# Tuning an antibody against a Leptospira DUF4240 protein

The target is a DUF4240 domain-containing protein from Leptospira: MSDAAEKFWQWFAKEHSAYSKIDRIDDEDRDRLFDELMDRLQEVNEEFYFEIAGEETGPQELTIITAGDESLYAEAERFVDLAPQIPGWEIFSSDHSQSEGFTLSYEGIEFDSEEIWFLPLENPQQPESFGLKVCIPDYESIADHPGLRTAVTILLETVLGEEEFPKEIQHFEVGPIPDDPDDEGCIELAELPDYLEWRKERENA

The starting antibody Fv, numbered sequentially along each chain, is: VH: QVQLQESGPGLVKPSQTLSLTCSFSGFPLSTFGFGTGWIRQPSGKGLEWLAHIDWDDDKDYNPSLKSRLTISKDTSKNQVSLKITSVTAADTAVYFCARTLLFRRRSLSWGQGTLVTVSS VL: DIQMTQSTSSLSASVGDRVTITCRASQSISGELNWYQQKPGKAVKLLIYWASKLASGVPSRFSGSGSGTDYTLTISSLQQEDFATYFCQQTYSTVPTFGQGTKLEIK

Folding the sequences together gives this model.
Amino acid sequence: MSDAAEKFWQWFAKEHSAYSKIDRIDDEDRDRLFDELMDRLQEVNEEFYFEIAGEETGPQELTIITAGDESLYAEAERFVDLAPQIPGWEIFSSDHSQSEGFTLSYEGIEFDSEEIWFLPLENPQQPESFGLKVCIPDYESIADHPGLRTAVTILLETVLGEEEFPKEIQHFEVGPIPDDPDDEGCIELAELPDYLEWRKERENA
Amino acid sequence: QVQLQESGPGLVKPSQTLSLTCSFSGFPLSTFGFGTGWIRQPSGKGLEWLAHIDWDDDKDYNPSLKSRLTISKDTSKNQVSLKITSVTAADTAVYFCARTLLFRRRSLSWGQGTLVTVSS
Amino acid sequence: DIQMTQSTSSLSASVGDRVTITCRASQSISGELNWYQQKPGKAVKLLIYWASKLASGVPSRFSGSGSGTDYTLTISSLQQEDFATYFCQQTYSTVPTFGQGTKLEIK
């Protein structure tokens, strides 16, 4: 995590320009550059892969890929956090949050995901069961809308994924945003996937 | 509204035990995911974290002071207490308590602080 | 223990200035860094958590950035009420240590 990661970033900080504008390099040279990057990356972790992307006029993007292996997300994120700032490059891990801002429109209800909070609801009789109160702006204007629960279900499915939502959320309520949501213990909706992971790790400790 | 109030003796003699209490209003200490930390600030100096107790009674202490510190919680009184044994002049500081959300750990609410002076 | 260093103990600035305050960790803390504001006679206030997330009710002129060991707090256009002492805190380890503080004073 450690020494190998620092060696990789020191190397990439020196050699990054060779990886810029990859579409302008002949196939033989590109293969050699990719092989070297892969070799050095796999000294950090054998299950890390990469993607390089970027437009001619924008920054290049290096994304560390874990091929959907969720057990590696924390390690990949820590590895990316060790990256120095490199001119012309943005460095990402593959576990980018699905909670990038989005808007949802459903039967006249509109949600901006960045304006929504949740309050965890714990059941002491079933500590493995997780519920939450979804806190939305202007709740009173839509509280009686017959599609409200469906809209919030779609919202949660968008944040968590359709397969994961029913596994993670055993129940939910909908309500207004409190006057001071941080003070009440509310958490921004964008953080829900990370919250669920934190909660699971705490249970295993 | 959540409010925290520290209370302490004001003046303590060297070698005695310093006892501090943090009283919460508007927030139950049993609330999942939250805890209470103690932080002190000697005059003209920075903040030094001392101890933390969570909703589930798990405790953490500053290792350099651990042998002298005891943190405890009384949920029925909604109070958190900190004891520091064998005090010296180096323990003179303003003592703060803070309500901490453990997910992406951060101290959301702080008390105003209470000054404790250790002097003979 | 992870040591947090705020190399500047005092900063002078004028209303309307852009101000940056820096904080360095003795090891990578993976973005687990908070910024707090302390004013005399008032409770300490959380400004930024997890390096860049704005706490509820904090004006948008405050922002945080950084990764690895190096972090900054930026005030884009300084207001009269922003003169205070600013502390960083890492929460990566079980013992969450603070920087020494940077006092922001009126020029």

Every structure and binding outcome here is computed, and none is measured.

## Step 1

What follows from heavy L108Y + S109H + light S30K, when L108 rests against target D182, S109 hydrogen-bonds to target D183 and S30 has no steady contact? Binding is predicted to weaken greatly. Y108 still meets D182, but H109 only grazes D183, so the lost hydrogen bond may contribute. The starting design remains the incumbent, the best so far.

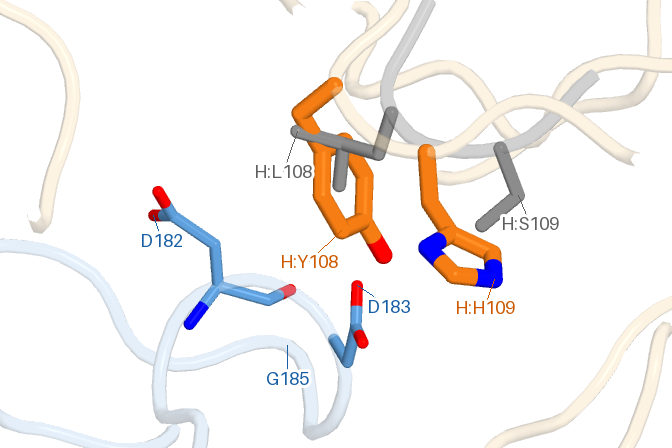
Heavy L108Y + S109H near target D182, D183 and G185, with old side chains gray, new ones orange and target residues blue. These views use one predicted model apiece and draw its polar contacts as dashes; the text follows the consensus of the predictions, so the two can differ.

## Step 2

Heavy W55 lies against target R202, while light S30 has no partner, so what does heavy W55Y + light S30G do? Predicted binding hardly changes, and the incumbent stays. Y55 keeps the packing and adds a hydrogen bond to R202, suggesting either aromatic ring serves.

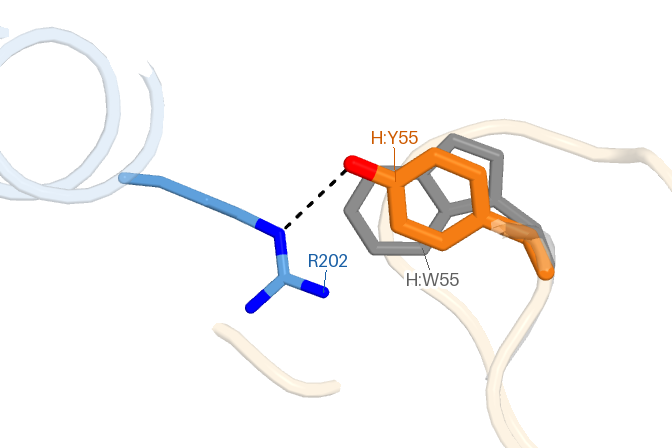
Heavy W55Y beside target R202.

## Step 3

Heavy R99 forms a salt bridge with target D183, heavy F103 nestles among target I187, E191, D194, Y195 and W198, and light S56 meets target W117, P181 and D182. How does heavy R99L + F103H + light S56K fare?

It is expected to be a far weaker binder. No reliable pose emerges, so contacts cannot apportion the loss.

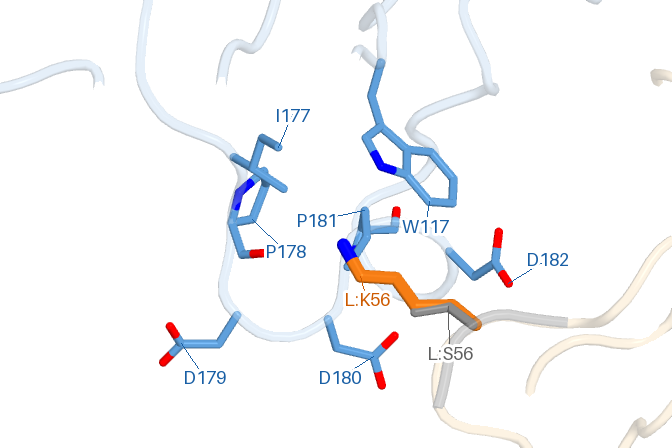
Light S56K, overlaid on the incumbent's pose, near target W117, P181 and D182.

## Step 4

What about light Y49V + K53N + L54I, where Y49 and K53 contact target E191 and L54 brushes target E188? The predicted effect is negative. I54 still brushes E188, but V49 and N53 are probably too short to reach E191, and new heavy-chain contacts do not compensate.

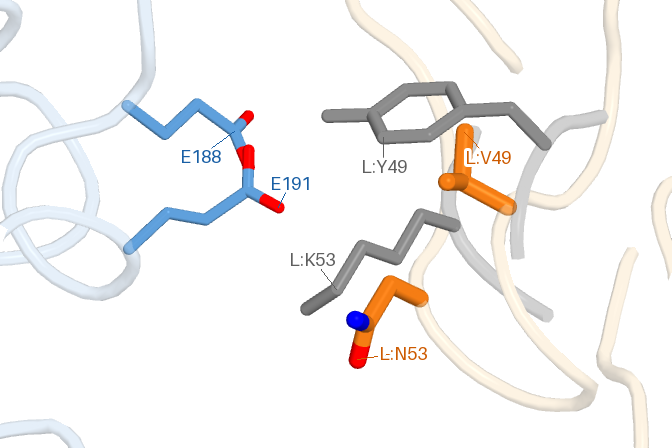
Light Y49V + K53N near target E188 and E191.

## Step 5

Does heavy T31S matter, given that T31 has no lasting target contact? The predicted effect is neutral, and the mutation is not kept. Serine finds no partner either, so the missing methyl group seems unimportant.

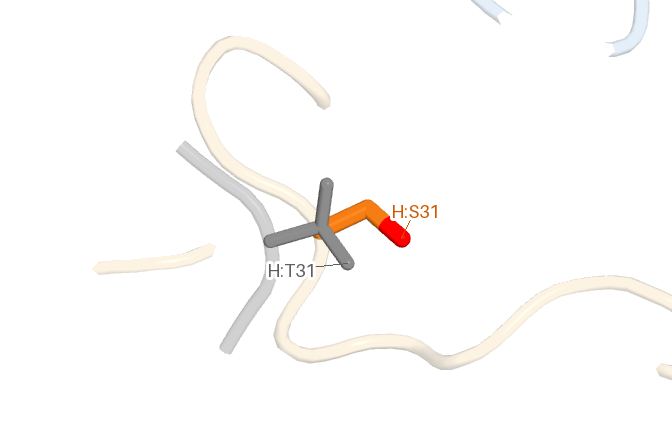
Heavy T31S, with no target residue close enough to draw.

## Step 6

Heavy F103 sits against the target's 191–198 helical stretch, light S28 is unengaged, and light Y49 hydrogen-bonds to target E191. What comes of heavy F103Y + light S28R + Y49L?

A much weaker binder is expected. Y103 keeps its neighbors and hydrogen-bonds to E191, but the pose shifts, L49 disengages, and heavy R104 loses its salt bridge to target D194. Either the added hydroxyl or the lost light-chain ring could be responsible.

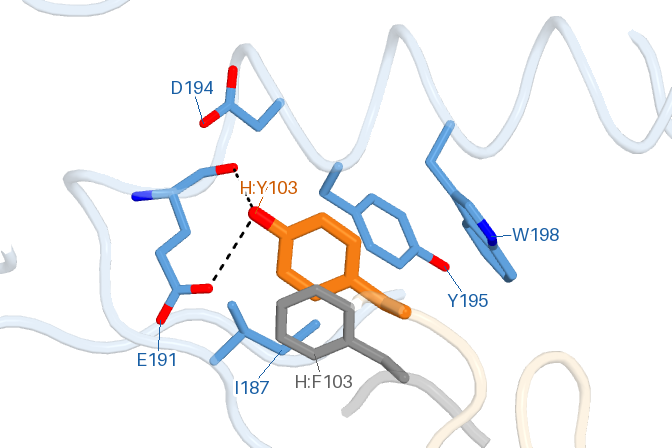
Heavy F103Y among target I187, E191, D194, Y195 and W198.

## Step 7

With heavy L102 touching target W198 and light S56 making a backbone hydrogen bond to target D182, what does heavy L102W + light S56L bring? It is predicted to weaken binding sharply. Both residues keep their packing, but that bond disappears, as does the one from heavy S109 to target D183. The added bulk may disturb the fit against these aspartates.

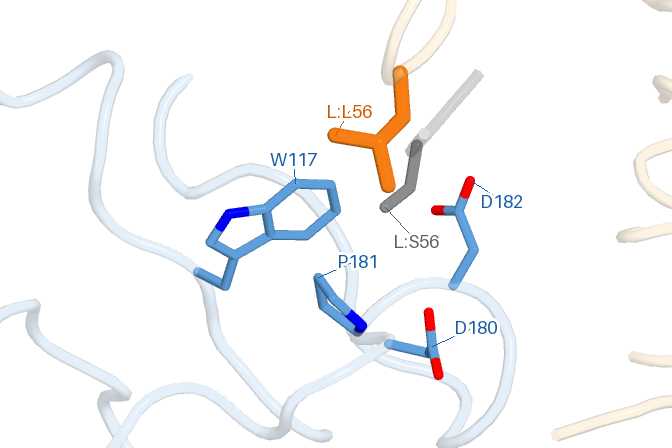
Light S56L near target W117, D180, P181 and D182.

## Step 8

What does light S30G do alone, at a serine with no steady partner? Predicted binding stays level, and the incumbent stands. Glycine makes no steady contact either, which probably explains the indifference.

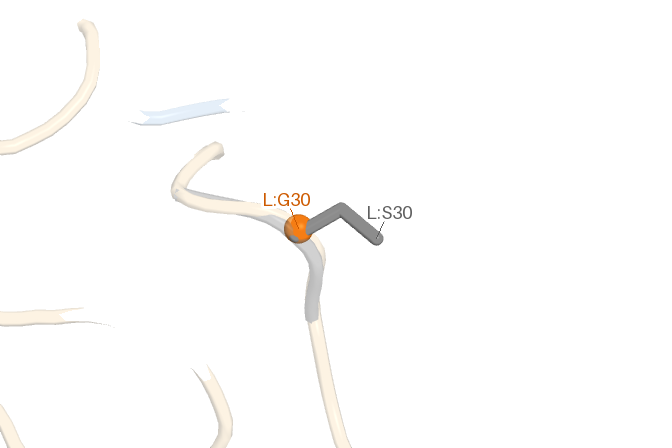
Light S30G, with the old binder overlaid on the new pose and no target residue nearby.

## Step 9

Heavy G33 only grazes target W198, so how does heavy G33L turn out? It is predicted to strengthen binding and becomes the incumbent. Leucine presses against target P120, Y195 and W198, probably burying nonpolar surface that glycine cannot cover. The pose shifts too, with heavy F32 trading W198 for target P120 and L121.

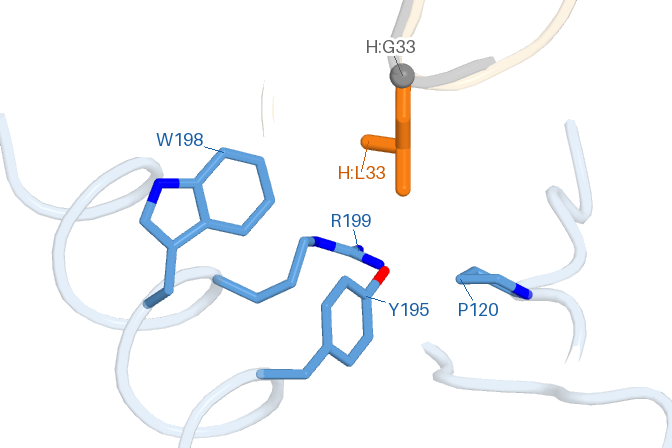
Heavy G33L near target P120, Y195, W198 and R199, with the old binder overlaid on the new pose.

## Step 10

Neither light G31 nor light A55 steadily touches the target, so what happens with light G31K + A55I? The predicted effect is positive, and both mutations carry forward. I55 settles against target D182, heavy L108 regains contact there, and light Y49 recovers its hydrogen bond to target E191. K31 has no partner, making isoleucine's longer reach the likelier cause, though neither mutation is tested alone.

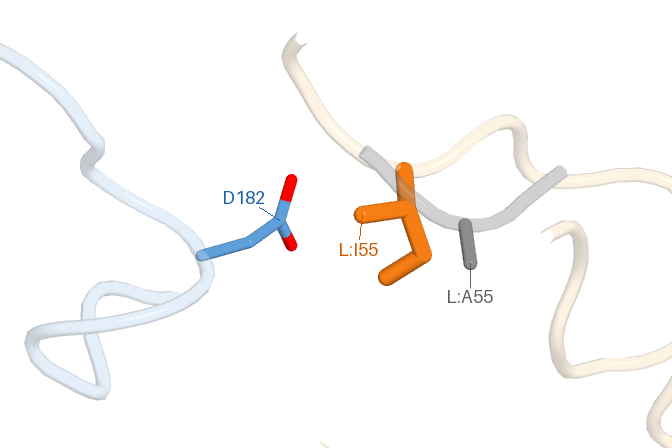
Light A55I beside target D182.

## Step 11

Heavy L108 and light I55 both lean on target D182, so what does heavy L108H + light I55L change? The variant is expected to be a weaker binder. Both replacements still reach D182, but light S56 stops packing against it. Side-chain shape may matter here beyond simply making contact.

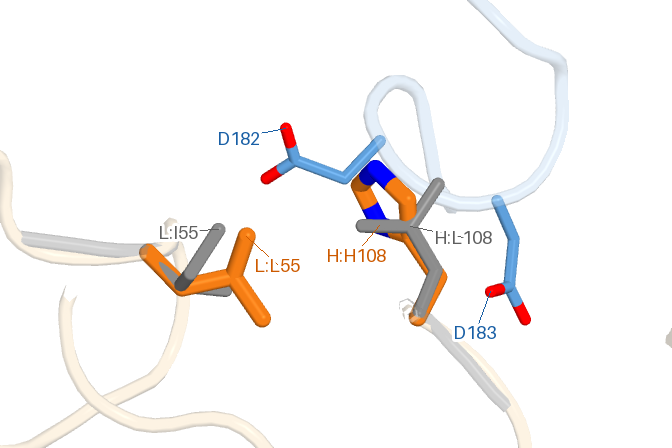
Heavy L108H + light I55L near target D182 and D183, with the old binder overlaid on the new pose.

## Step 12

Heavy F34 covers target G185, heavy L101 just brushes it, and light S30 is unengaged. Where does heavy F34W + L101F + light S30G lead?

It gives a new incumbent, predicted to bind more strongly. W34 spans target D183 and G185, F101 meets target G185 and I187, and G30 skims target D81 and L82. Salt bridges also join heavy R106 to target D182 and light K31 to D81. Lacking a side chain, G185 plausibly leaves room for broad rings, although the three mutations share the credit.

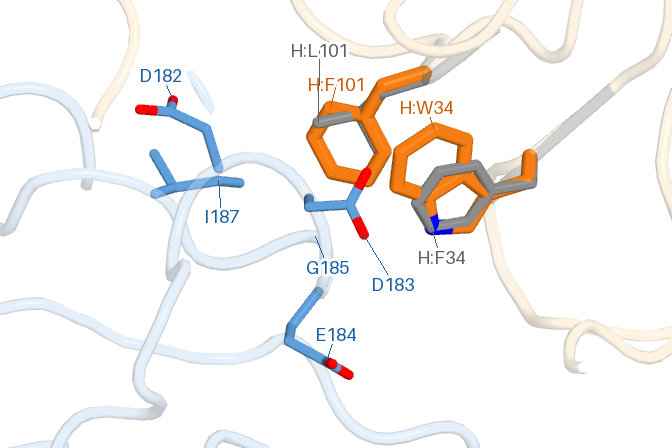
Heavy F34W + L101F near target D183, G185 and I187, with the old binder overlaid on the new pose.

## Step 13

What results from light G30E + S56E, with G30 skimming target D81 and L82, and S56 holding target P181 and D182? Binding is expected to be similar, so the incumbent remains. E30 has no steady contact, light K31 loses its salt bridge, and E56 puts like charge beside D182. Its backbone hydrogen bond to D182 survives, perhaps explaining the tolerance.

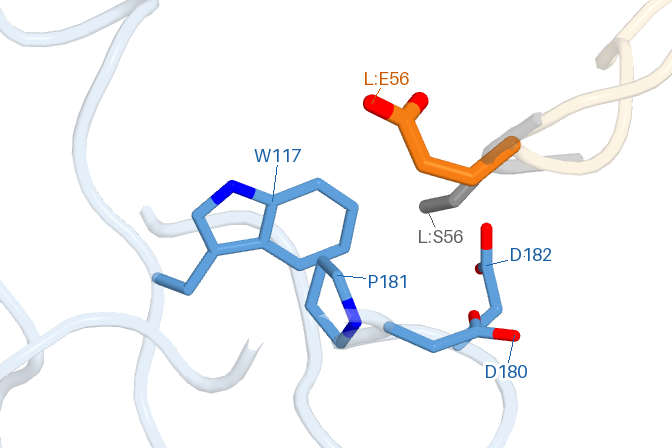
Light S56E near target W117, D180, P181 and D182.

## Step 14

Heavy S109 now only grazes target D183, while light L54 brushes target D182 and light I55 rests against it. How does heavy S109Q + light L54P + I55T compare?

The predicted effect is negligible, and nothing is kept. Q109 and T55 make only glancing contact, P54 has none, and light Y49 loses its hydrogen bond. The contacts do not explain why this costs so little.

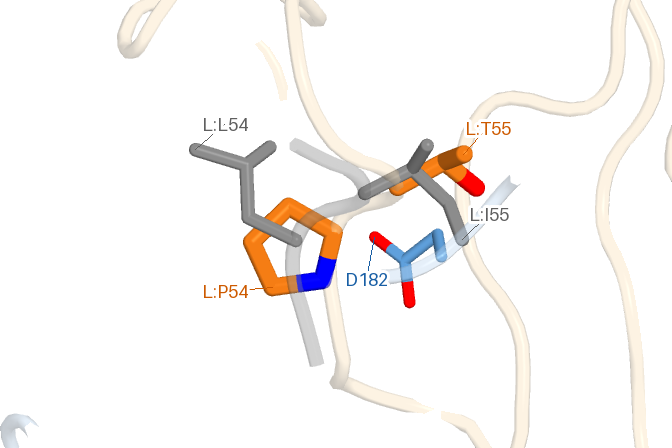
Light L54P + I55T near target D182.

## Step 15

What does heavy L29V + W34F do, when L29 has no partner and W34 covers target D183 and G185? Predicted binding is about equal, leaving the incumbent in place. V29 stays unengaged and F34 keeps only G185. This hints that tryptophan is not essential to the gain in step 12.

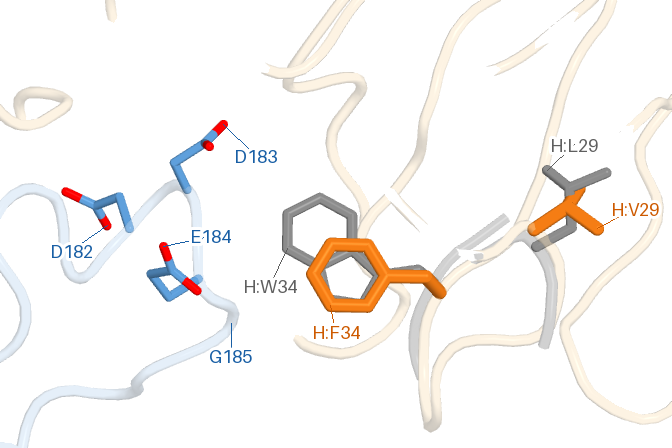
Heavy L29V + W34F, shown with target D182 through G185.

## Step 16

Heavy R99 grips target D183 by a salt bridge and a hydrogen bond to its backbone, and heavy F103 still lies by target I187, Y195 and W198. What is the effect of heavy R99S + F103L?

Binding is predicted to weaken severely, and no dependable pose is found. Losing the charge pair, the aromatic ring or both may remove an anchor.

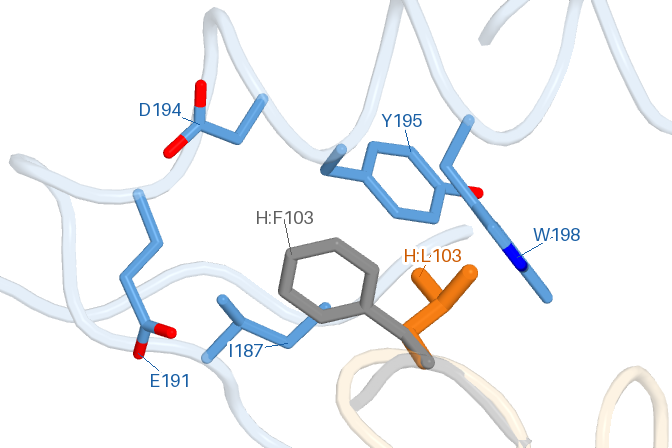
Heavy F103L, overlaid on the incumbent's pose, among target I187, E191, D194, Y195 and W198.

## Step 17

Heavy D54 pairs with target R202, heavy W55 grazes target E122 and R202, and heavy F103 occupies its usual site. What happens with heavy D54W + W55Y + F103T?

The predicted effect is strongly negative, and the pose is too uncertain to read. Since W55Y is tolerated in step 2, suspicion falls on the lost salt bridge and the lost F103 ring.

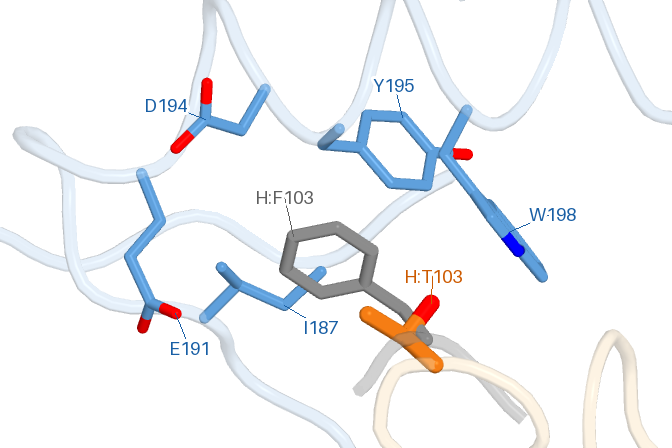
Heavy F103T, overlaid on the incumbent's pose, among target I187, E191, D194, Y195 and W198.

## The resulting design

The best design comes from step 12 and is expected to be a far stronger binder than the start. It carries heavy G33L + F34W + L101F and light S30G + G31K + A55I: VH: QVQLQESGPGLVKPSQTLSLTCSFSGFPLSTFLWGTGWIRQPSGKGLEWLAHIDWDDDKDYNPSLKSRLTISKDTSKNQVSLKITSVTAADTAVYFCARTFLFRRRSLSWGQGTLVTVSS VL: DIQMTQSTSSLSASVGDRVTITCRASQSIGKELNWYQQKPGKAVKLLIYWASKLISGVPSRFSGSGSGTDYTLTISSLQQEDFATYFCQQTYSTVPTFGQGTKLEIK

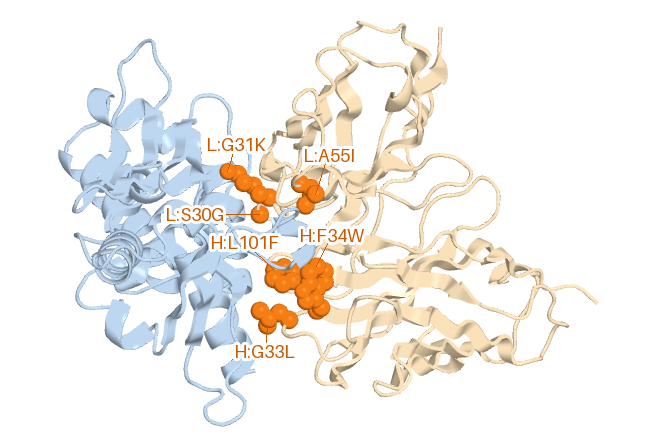
The final complex, with the target pale blue, the binder pale orange and side chains changed from the start as orange spheres.

## What this target wants

The predictions favor a nonpolar core, with leucine at heavy 33 and phenylalanine at heavy 103 against target Y195 and W198, and aromatic rings at heavy 34 and 101 over target G185. Only heavy G33L shows its benefit in isolation. Around target D182, they favor leucine at heavy 108, a backbone hydrogen bond from light 56, and isoleucine at light 55, where threonine also appears tolerable.

Complementary charges surround this core in the favored model. Heavy R99, R104 and R106 face target D183, E191/D194 and D182 respectively, heavy D54 faces target R202, and light Y49 and K53 reach target E191.

The predictions argue against replacing heavy R99 or F103, shortening light Y49, or putting a ring at heavy 108, although each warning comes from combined mutations. Small changes at unengaged positions, such as heavy 31, offer little expected gain.